Mutating a nanobody against ClpP

The target is the Clp protease ClpP from Lactobacillus.

Target sequence: MVTIPMNGEVIPSDYADVYDYLGYESINPKAVKQALNEANGSDVELEINSPGGYVDAGSEIYTALKEYPGKVTAKITGQACSAASWIALAADRVEMSPTAQMMIHSCLL

Starting nanobody, numbered sequentially along the chain: DVQLQASGGGSVQAGGSLRLSCVASQNISIFIPLGWYRQVPGSQRERVALIHEDLAFYAGSVEGRFTISRDNAKNSIYLQMNNLKPEDSAVYYCRALDRYDYWGQGTQVTVSS

Computed backbone of the complex, before any changes:
């Protein structure tokens, strides 16, 4: 099982260099697709702590996860809001810590 | 939805200058990243300049020659292009990265030898 960390704002792939320069964590479609390719059909676990971000980037990631042939489990370790909630919902299974469950309800409400 | 209208393109001799403008249909928050991109036929669009709050980022090929700026009172962003080279010839597009990805229709810049 391959773990893919998904921390920080969901951004377009061509903004990754800006976020890297600023020292901000981010999630982008190119990095996710590359990680899925490297997992090569193995089961994956997404470790999600994200306030969300850009709709088009989130939609692209959602599609990539839905097309992935292996089993996808989303583990919400903090929050999954806005576009990040879509990413979590692309998974076959969603797991939440007790603290994460409280933050997800707040964001989704 | 934000609509972006780019203008200011044209033909100029090498070494010349042009100033591109992009007007948004509604107020643009200072927290929304704004950028200028260019495309030569048959190639992908490349980022030329981006402004995020007070920080500007430039492609290496234009650094020192191009300046991105914004005027929030006019809902506008600008690209001042100095010391233009033939390789700067392209269609230039403005982009606003709000929750959705918005693009202008582009303006042609042609630099002749």
């Amino acid at each position: 099982m391959v773990t893919i960390p998904m921390n920080g704002e969901v951004i377009p792939s061509d903004y990754a260099d800006v976020y890297d320069y600023l020292g901000y964590e981010s999630i982008n479609p190119k990095a996710v697709k590359q990680a899925l390719n490297e997992a090569n059909g193995s089961d994956v676990e997404l470790e999600i702590n994200s306030p969300g971000g850009y709709v088009d980037a989130g939609s692209e990631i959602y599609t990539a996860l839905k097309e992935y042939p292996g089993k996808v489990t989303a583990k919400i370790t903090g929050q999954a809001c806005s576009a990040a909630s879509w990413i979590a919902l692309a998974a076959d299974r969603v797991e939440m810590s007790p603290t994460a469950q409280m933050m997800i309800h707040s964001c989704l409400l | 939805d934000v609509q972006l209208q780019a203008s200011g393109g044209g033909s100029v001799q090498a070494g010349g200058s042009l100033r591109l403008s992009c007007v948004a249909s509604q107020n643009i928050s200072i927290f929304i990243p704004l950028g200028w991109y260019r495309q030569v036929p048959g190639s992908q669009r490349e980022r030329v300049a981006l402004i995020h709050e007070d920080l500007a980022f430039y492609a290496g090929s234009v650094e020192g020659r191009f300046t991105i700026s914004r005027d929030n009172a006019k809902n506008s962003i600008y690209l001042q292009m100095n010391n233009l080279k033939p390789e700067d010839s392209a269609v230039y597009y403005c982009r606003a990265l709000d929750r959705y990805d918005y693009w202008g229709q582009g303006t042609q810049v042609t630099v002749s030898s």

All structures and effects on binding described here are computer predictions, not measurements.

1. Compared with the starting nanobody, our initial working design, does R95S+L97V improve predicted binding? No, predicted binding declines. Both mutations shorten side chains in the binder's CDR3 loop, and R95S also removes a positive charge. Neither the start nor this variant can be placed reliably on the target, so there are no trustworthy contacts to explain the decline. The variant is dropped.

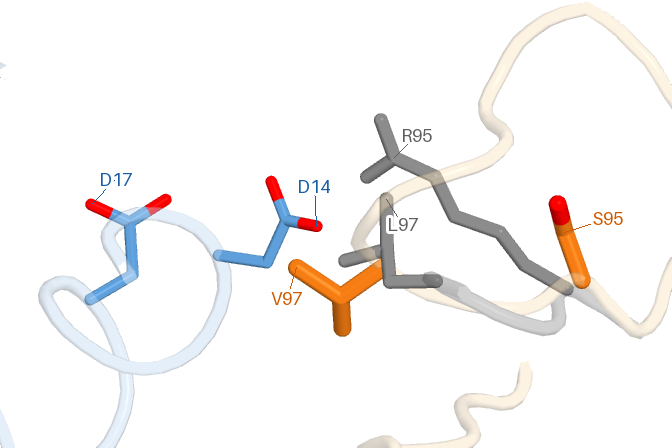
R95S+L97V near target D14 and D17, with the old binder laid onto the new pose, old side chains in gray, new ones in orange and target residues in blue. Here and below, any dashes link polar atoms that lie close in one sampled model; the discussion ignores those that don't recur across predictions.

2. Does L50M+D101K weaken or strengthen modelled binding? It weakens it. The binder gets a more flexible hydrophobic side chain in CDR2 and a reversed charge in CDR3. Its position on the target remains uncertain, so the loss cannot be traced to a contact, and neither mutation is kept.

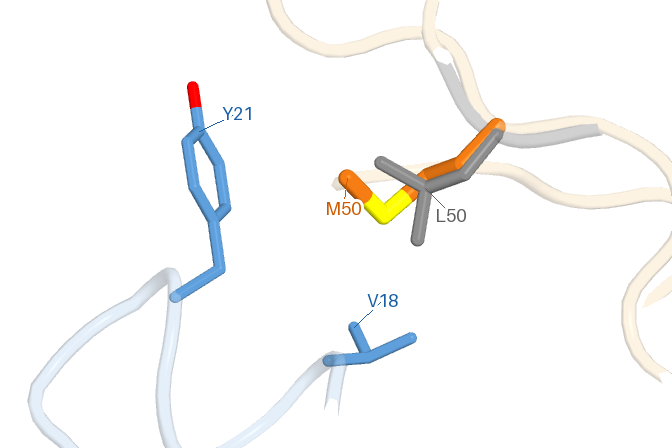
L50M near target V18 and Y21, with the old binder laid onto the new pose.

3. Could R95K+L97I give the binder a tighter predicted hold? No, a looser one. These CDR3 mutations are conservative: lysine keeps the positive charge, and isoleucine is as large as leucine but branches closer to the backbone. With no dependable pose, the reason for the loss is unknown. The working design stays as it is.

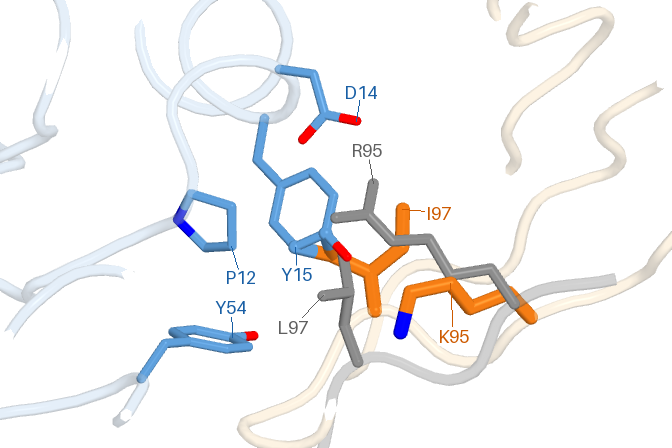
R95K+L97I with target P12, D14, Y15 and Y54.

4. What does F57L+Y100L do to computed binding? It impairs it. Leucine replaces an aromatic ring in both CDR2 and CDR3, giving up flat surfaces that can be useful for packing. Whether those rings meet the target is unresolved at this stage, and the variant is set aside.

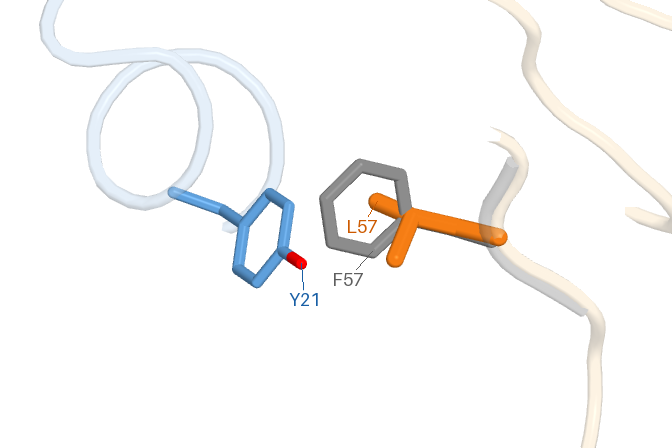
F57L near target Y21, with the old binder laid onto the new pose.

5. Against the working design, does L34V+R99D improve predicted binding? No, it declines. A hydrophobic side chain in CDR1 shrinks, and a positive charge in CDR3 turns negative. The model again settles on no clear binding arrangement, leaving the result unexplained. Both mutations are discarded.

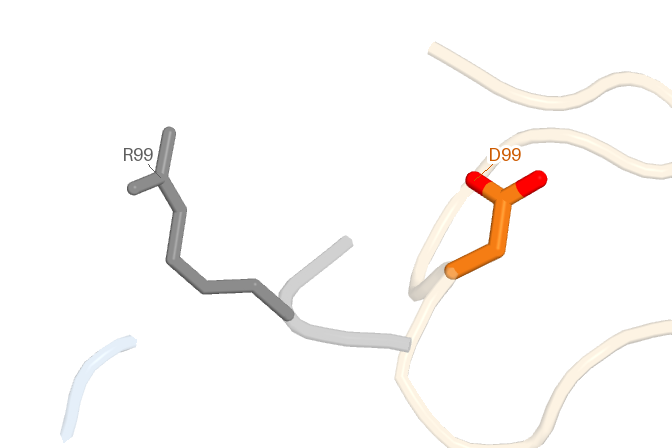
R99D, with the old binder laid onto the new pose and no target residue close enough to be drawn.

6. Does P33F+R99Y weaken or strengthen expected binding? It weakens it. Phenylalanine replaces a rigid proline in CDR1, and tyrosine replaces the charged arginine in CDR3. The added rings bring no reliable pose, and we cannot tell which mutation is responsible for the loss. The starting nanobody remains the working design.

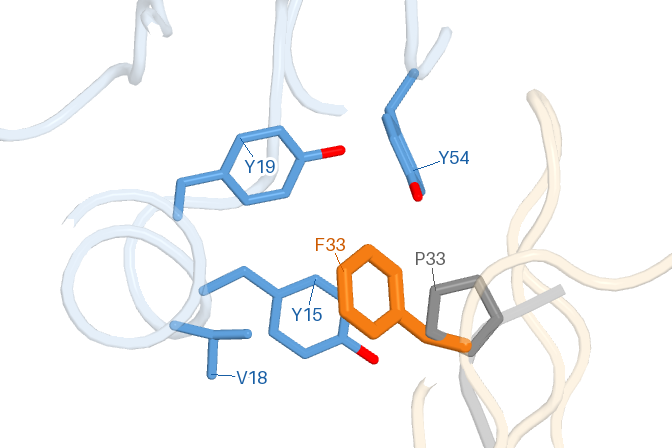
P33F with target Y15, V18, Y19 and Y54.

7. Could L55I+Y100V tighten the modelled hold? No, the hold stays similar. The mutations reshape a hydrophobic side chain in CDR2 and trade a large ring for a small branched group in CDR3. Since the placement is still doubtful, this says little about what either position needs. The pair is not adopted.

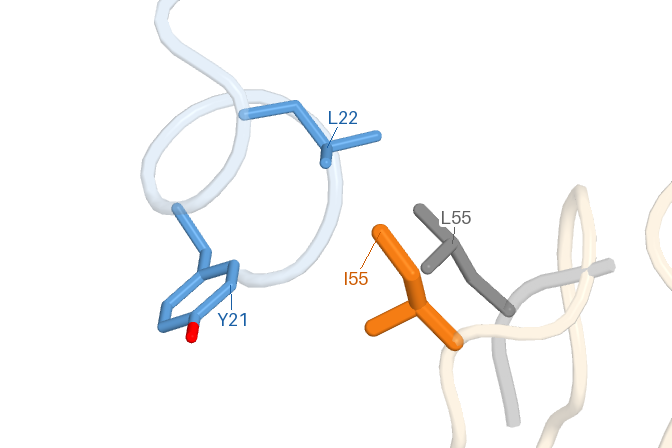
L55I with target Y21 and L22.

8. What does P33F+L97Y do to predicted binding? It greatly enhances it. Where there were no reliable contacts, the binder now has a defined pose. Its F33 in CDR1 lies against Y15, V18 and Y19 in a target helix, while its Y97 in CDR3 meets target P12, Y15 and Y54.

Aromatic rings plausibly suit this patch because they can bury its tyrosines and nonpolar side chains. P33F also appeared in the unsuccessful variant 6, so its value seems to depend on the rest of the sequence, and neither mutation can take sole credit. This variant becomes the working design.

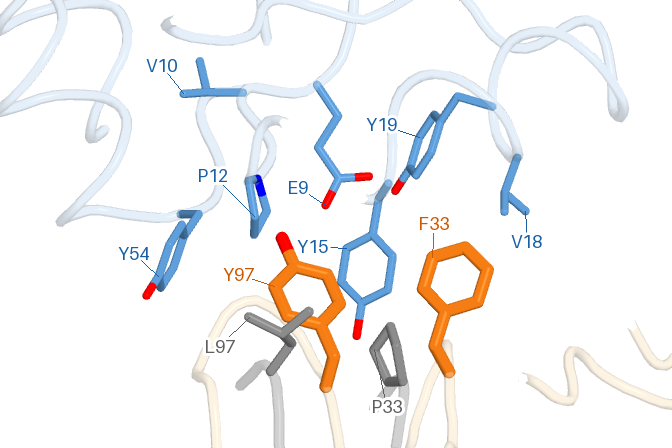
P33F+L97Y with target residues including P12, Y15, V18, Y19 and Y54.

9. Compared with this working design, does I32E+R99L improve computed binding? No, it declines. In CDR1, the binder's I32 only grazed target E9. The new glutamate forms a hydrogen bond to target Y19 but puts a negative charge beside E9. In CDR3, L99 keeps the arginine's contact with target G53 and loses its salt bridge to E9.

Swapping attraction for repulsion near E9 may outweigh the new hydrogen bonds, including one from binder D101 to target Y54. The variant is dropped.

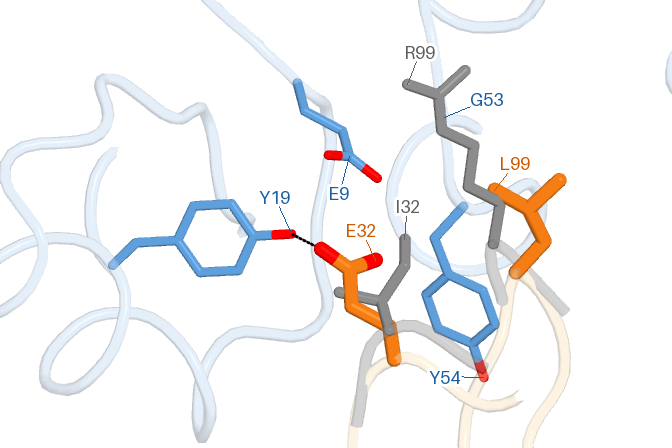
I32E+R99L with target E9, Y19, G53 and Y54.

10. Does Y97S+R99L weaken or strengthen predicted binding? Neither; it is about steady. The binder's S97 no longer reaches target P12, but it still touches Y15 and Y54 and adds a hydrogen bond to Y15. L99 again stays beside target G53 without the salt bridge to E9.

Elsewhere, the backbone of binder D98 hydrogen-bonds to target Y54 and binder Y100 meets target V55, while binder L50 and D101 lose their packing against target V18 and Y54, respectively. Gains and losses appear to balance, so neither the ring at 97 nor that salt bridge looks indispensable. The working design is unchanged.

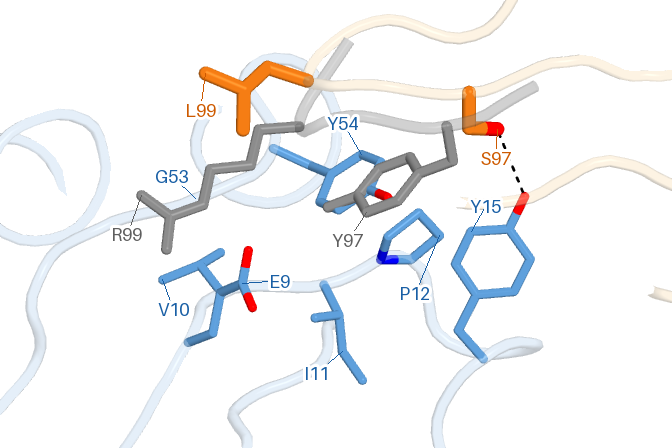
Y97S+R99L with target residues including E9, P12, Y15, G53 and Y54.

11. Could Y97G+D101F give a tighter modelled hold? No, a looser one. Without a side chain, binder position 97 only brushes target Y54. The new F101, also in CDR3, keeps the aspartate's contact with Y54 and takes over target P12 and Y15.

Binder Y37, H52 and Y100 gain contacts with target D14, V18 and V55, respectively, but binder L50 leaves V18 and R99 loses its salt bridge to E9. Covering the same patch from another position is apparently not enough, perhaps because glycine makes the loop more flexible. The variant is not kept.

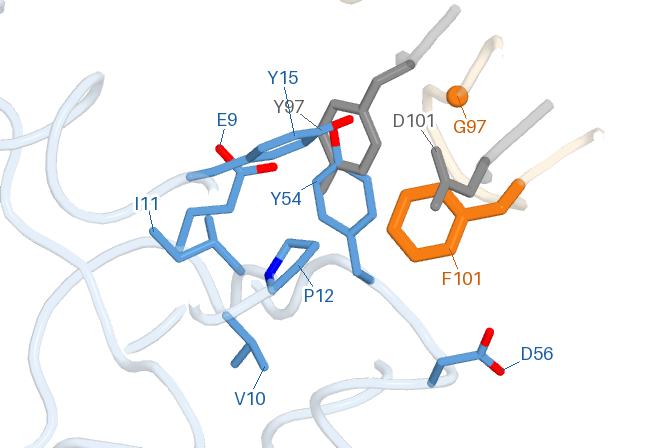
Y97G+D101F with target residues including E9, P12, Y15, Y54 and D56.

12. What does Y97S+Y100V do to expected binding? It enhances it. Binder S97 again gives up target P12, stays against Y15 and Y54, and hydrogen-bonds to Y15. Binder Y100 had no stable contact, and the valine only skims target Y54 and V55. The binder's H52 replaces its L50 against target V18, while its D101 loses packing with target Y54 and sits near the like-charged D56.

These mixed contacts do not fully explain the gain. Relative to variant 10, this one both retains R99 and carries V100, and either difference could matter. It becomes the working design.

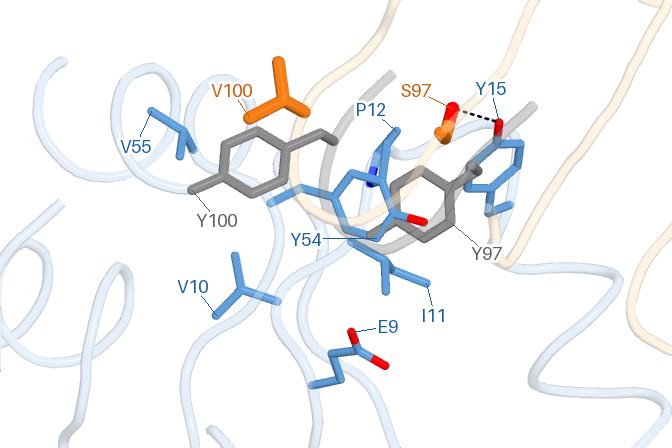
Y97S+Y100V with target residues including P12, Y15, Y54 and V55.

13. Set beside that design, does I32E+A56T improve predicted binding? Yes, it improves. Binder I32 had no lasting contact, whereas E32 hydrogen-bonds to target Y54, despite lying close to the negative E9. Position 56, in the binder's CDR2, has no steady contact as either alanine or threonine.

In variant 9, E32 bonded to Y19 instead and came with the loss of R99. The different bond or the retained positive charge may make glutamate more acceptable here, although an indirect effect of T56 is also possible. Both mutations join the working design.

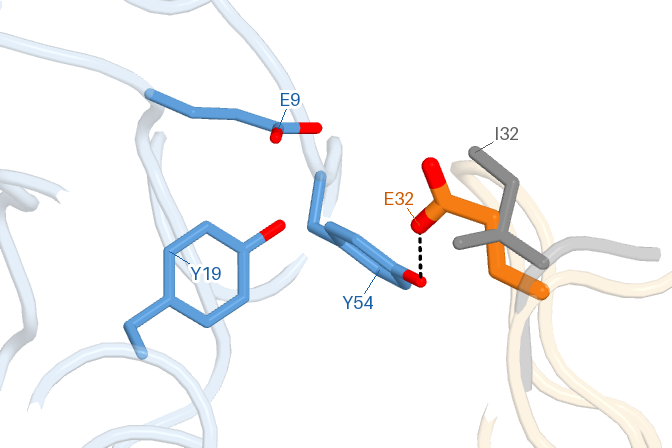
I32E with target E9, Y19 and Y54.

14. Does L50F+L55M weaken or strengthen computed binding? It weakens it sharply. In CDR2, binder L50 rested against target Y15 and L55 against Y21. Their replacements meet V18 and L22 instead, and the binder's H52 and F57 both lose contact with V18.

The larger ring at 50 may crowd its neighbors off the target helix, though the methionine could share the blame. Both leucines are retained.

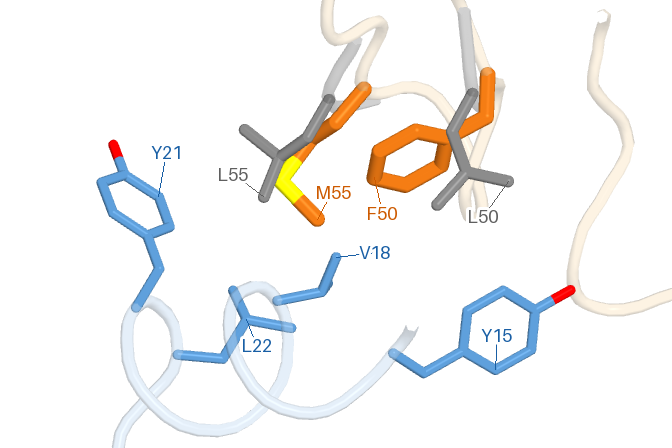
L50F+L55M with target Y15, V18, Y21 and L22.

15. Could E32Q+S97I tighten the predicted hold? No, the hold is far looser. Glutamine removes the binder's negative charge near target E9, yet the pose becomes unreliable. The hydrogen bonds from binder position 32 to target Y54 and from 97 to Y15 can no longer be counted on.

Isoleucine has no hydroxyl to bond with, and its branched shape may fit poorly beside these tyrosines. That would agree with variants 1 and 3, but position 97 never changes alone. The variant is discarded.

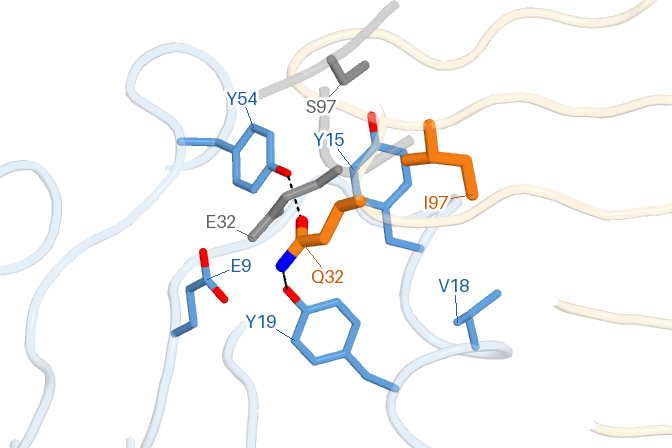
E32Q+S97I with target E9, Y15, V18, Y19 and Y54.

16. What does L50K+L55M do to modelled binding? It severely impairs it. The binder adopts a different pose. Its K50 abandons the leucine's contact with target Y15, forming salt bridges to D14 and D17 and a hydrogen bond to the D14 backbone. Binder M55 touches target Y21, as the leucine did.

The attractive charge pairs apparently fail to compensate for disturbing the earlier fit. Because L55M is shared with variant 14, the loss cannot be assigned to position 50 alone. Neither mutation is carried forward.

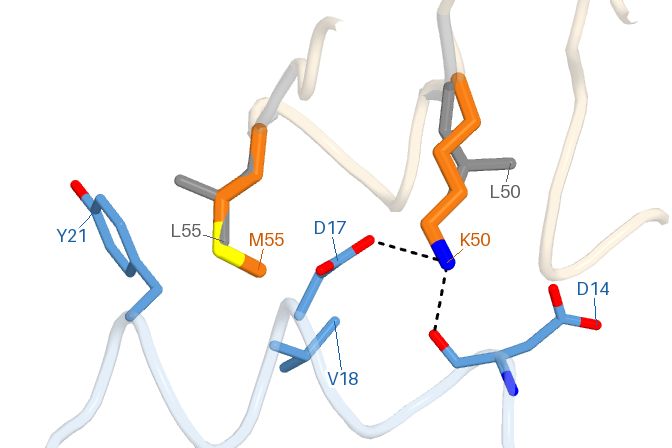
L50K+L55M with target D14, D17, V18 and Y21, with the old binder laid onto the new pose.

The best design overall is variant 13, which differs from the start by I32E+P33F+A56T+L97S+Y100V. It is predicted to bind far better than the starting nanobody, with moderate confidence in the modelled interface.

Final sequence: DVQLQASGGGSVQAGGSLRLSCVASQNISIFEFLGWYRQVPGSQRERVALIHEDLTFYAGSVEGRFTISRDNAKNSIYLQMNNLKPEDSAVYYCRASDRVDYWGQGTQVTVSS

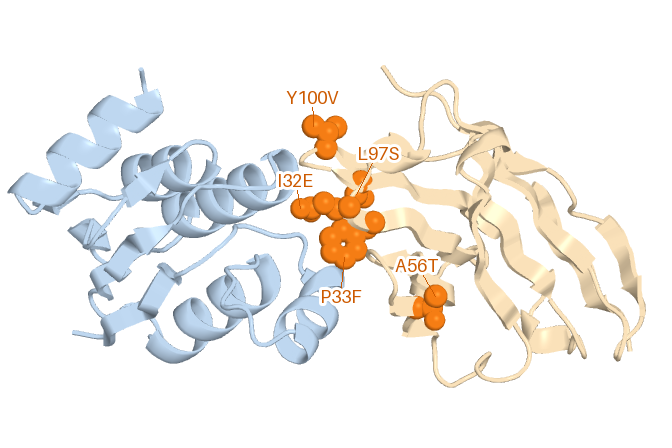
The whole final complex, with the target in pale blue, the binder in pale orange and side chains that differ from the start as orange spheres.

The predictions favor a binder that covers the target's helical patch of Y15, V18, Y19 and Y21 with aromatic and nonpolar side chains. Binder F33 spans Y15, V18 and Y19, while L50, H52, L55 and F57 in CDR2 fit along Y15, V18 and Y21.

Polar contacts surround this patch. Binder R95 pairs with target D14 and hydrogen-bonds to Y15, and in the framework, R47 pairs with target D17 and Y37 hydrogen-bonds to D14. Binder E32 bonds to target Y54, while R99 lies against target G53 and makes a backbone hydrogen bond with V55. At binder position 97, beside target Y15 and Y54, the favored designs carry serine or tyrosine, and a small valine is sufficient at 100.

With the caution that every mutation was tested in a pair, the predictions argue against glycine or branched aliphatic residues at binder position 97, replacing the arginines at 95 and 99, and changing the leucines at 50 and 55 together. They tolerate like charges near target E9 and D56, and they favor preserving the fit along the helix over adding salt bridges at its expense.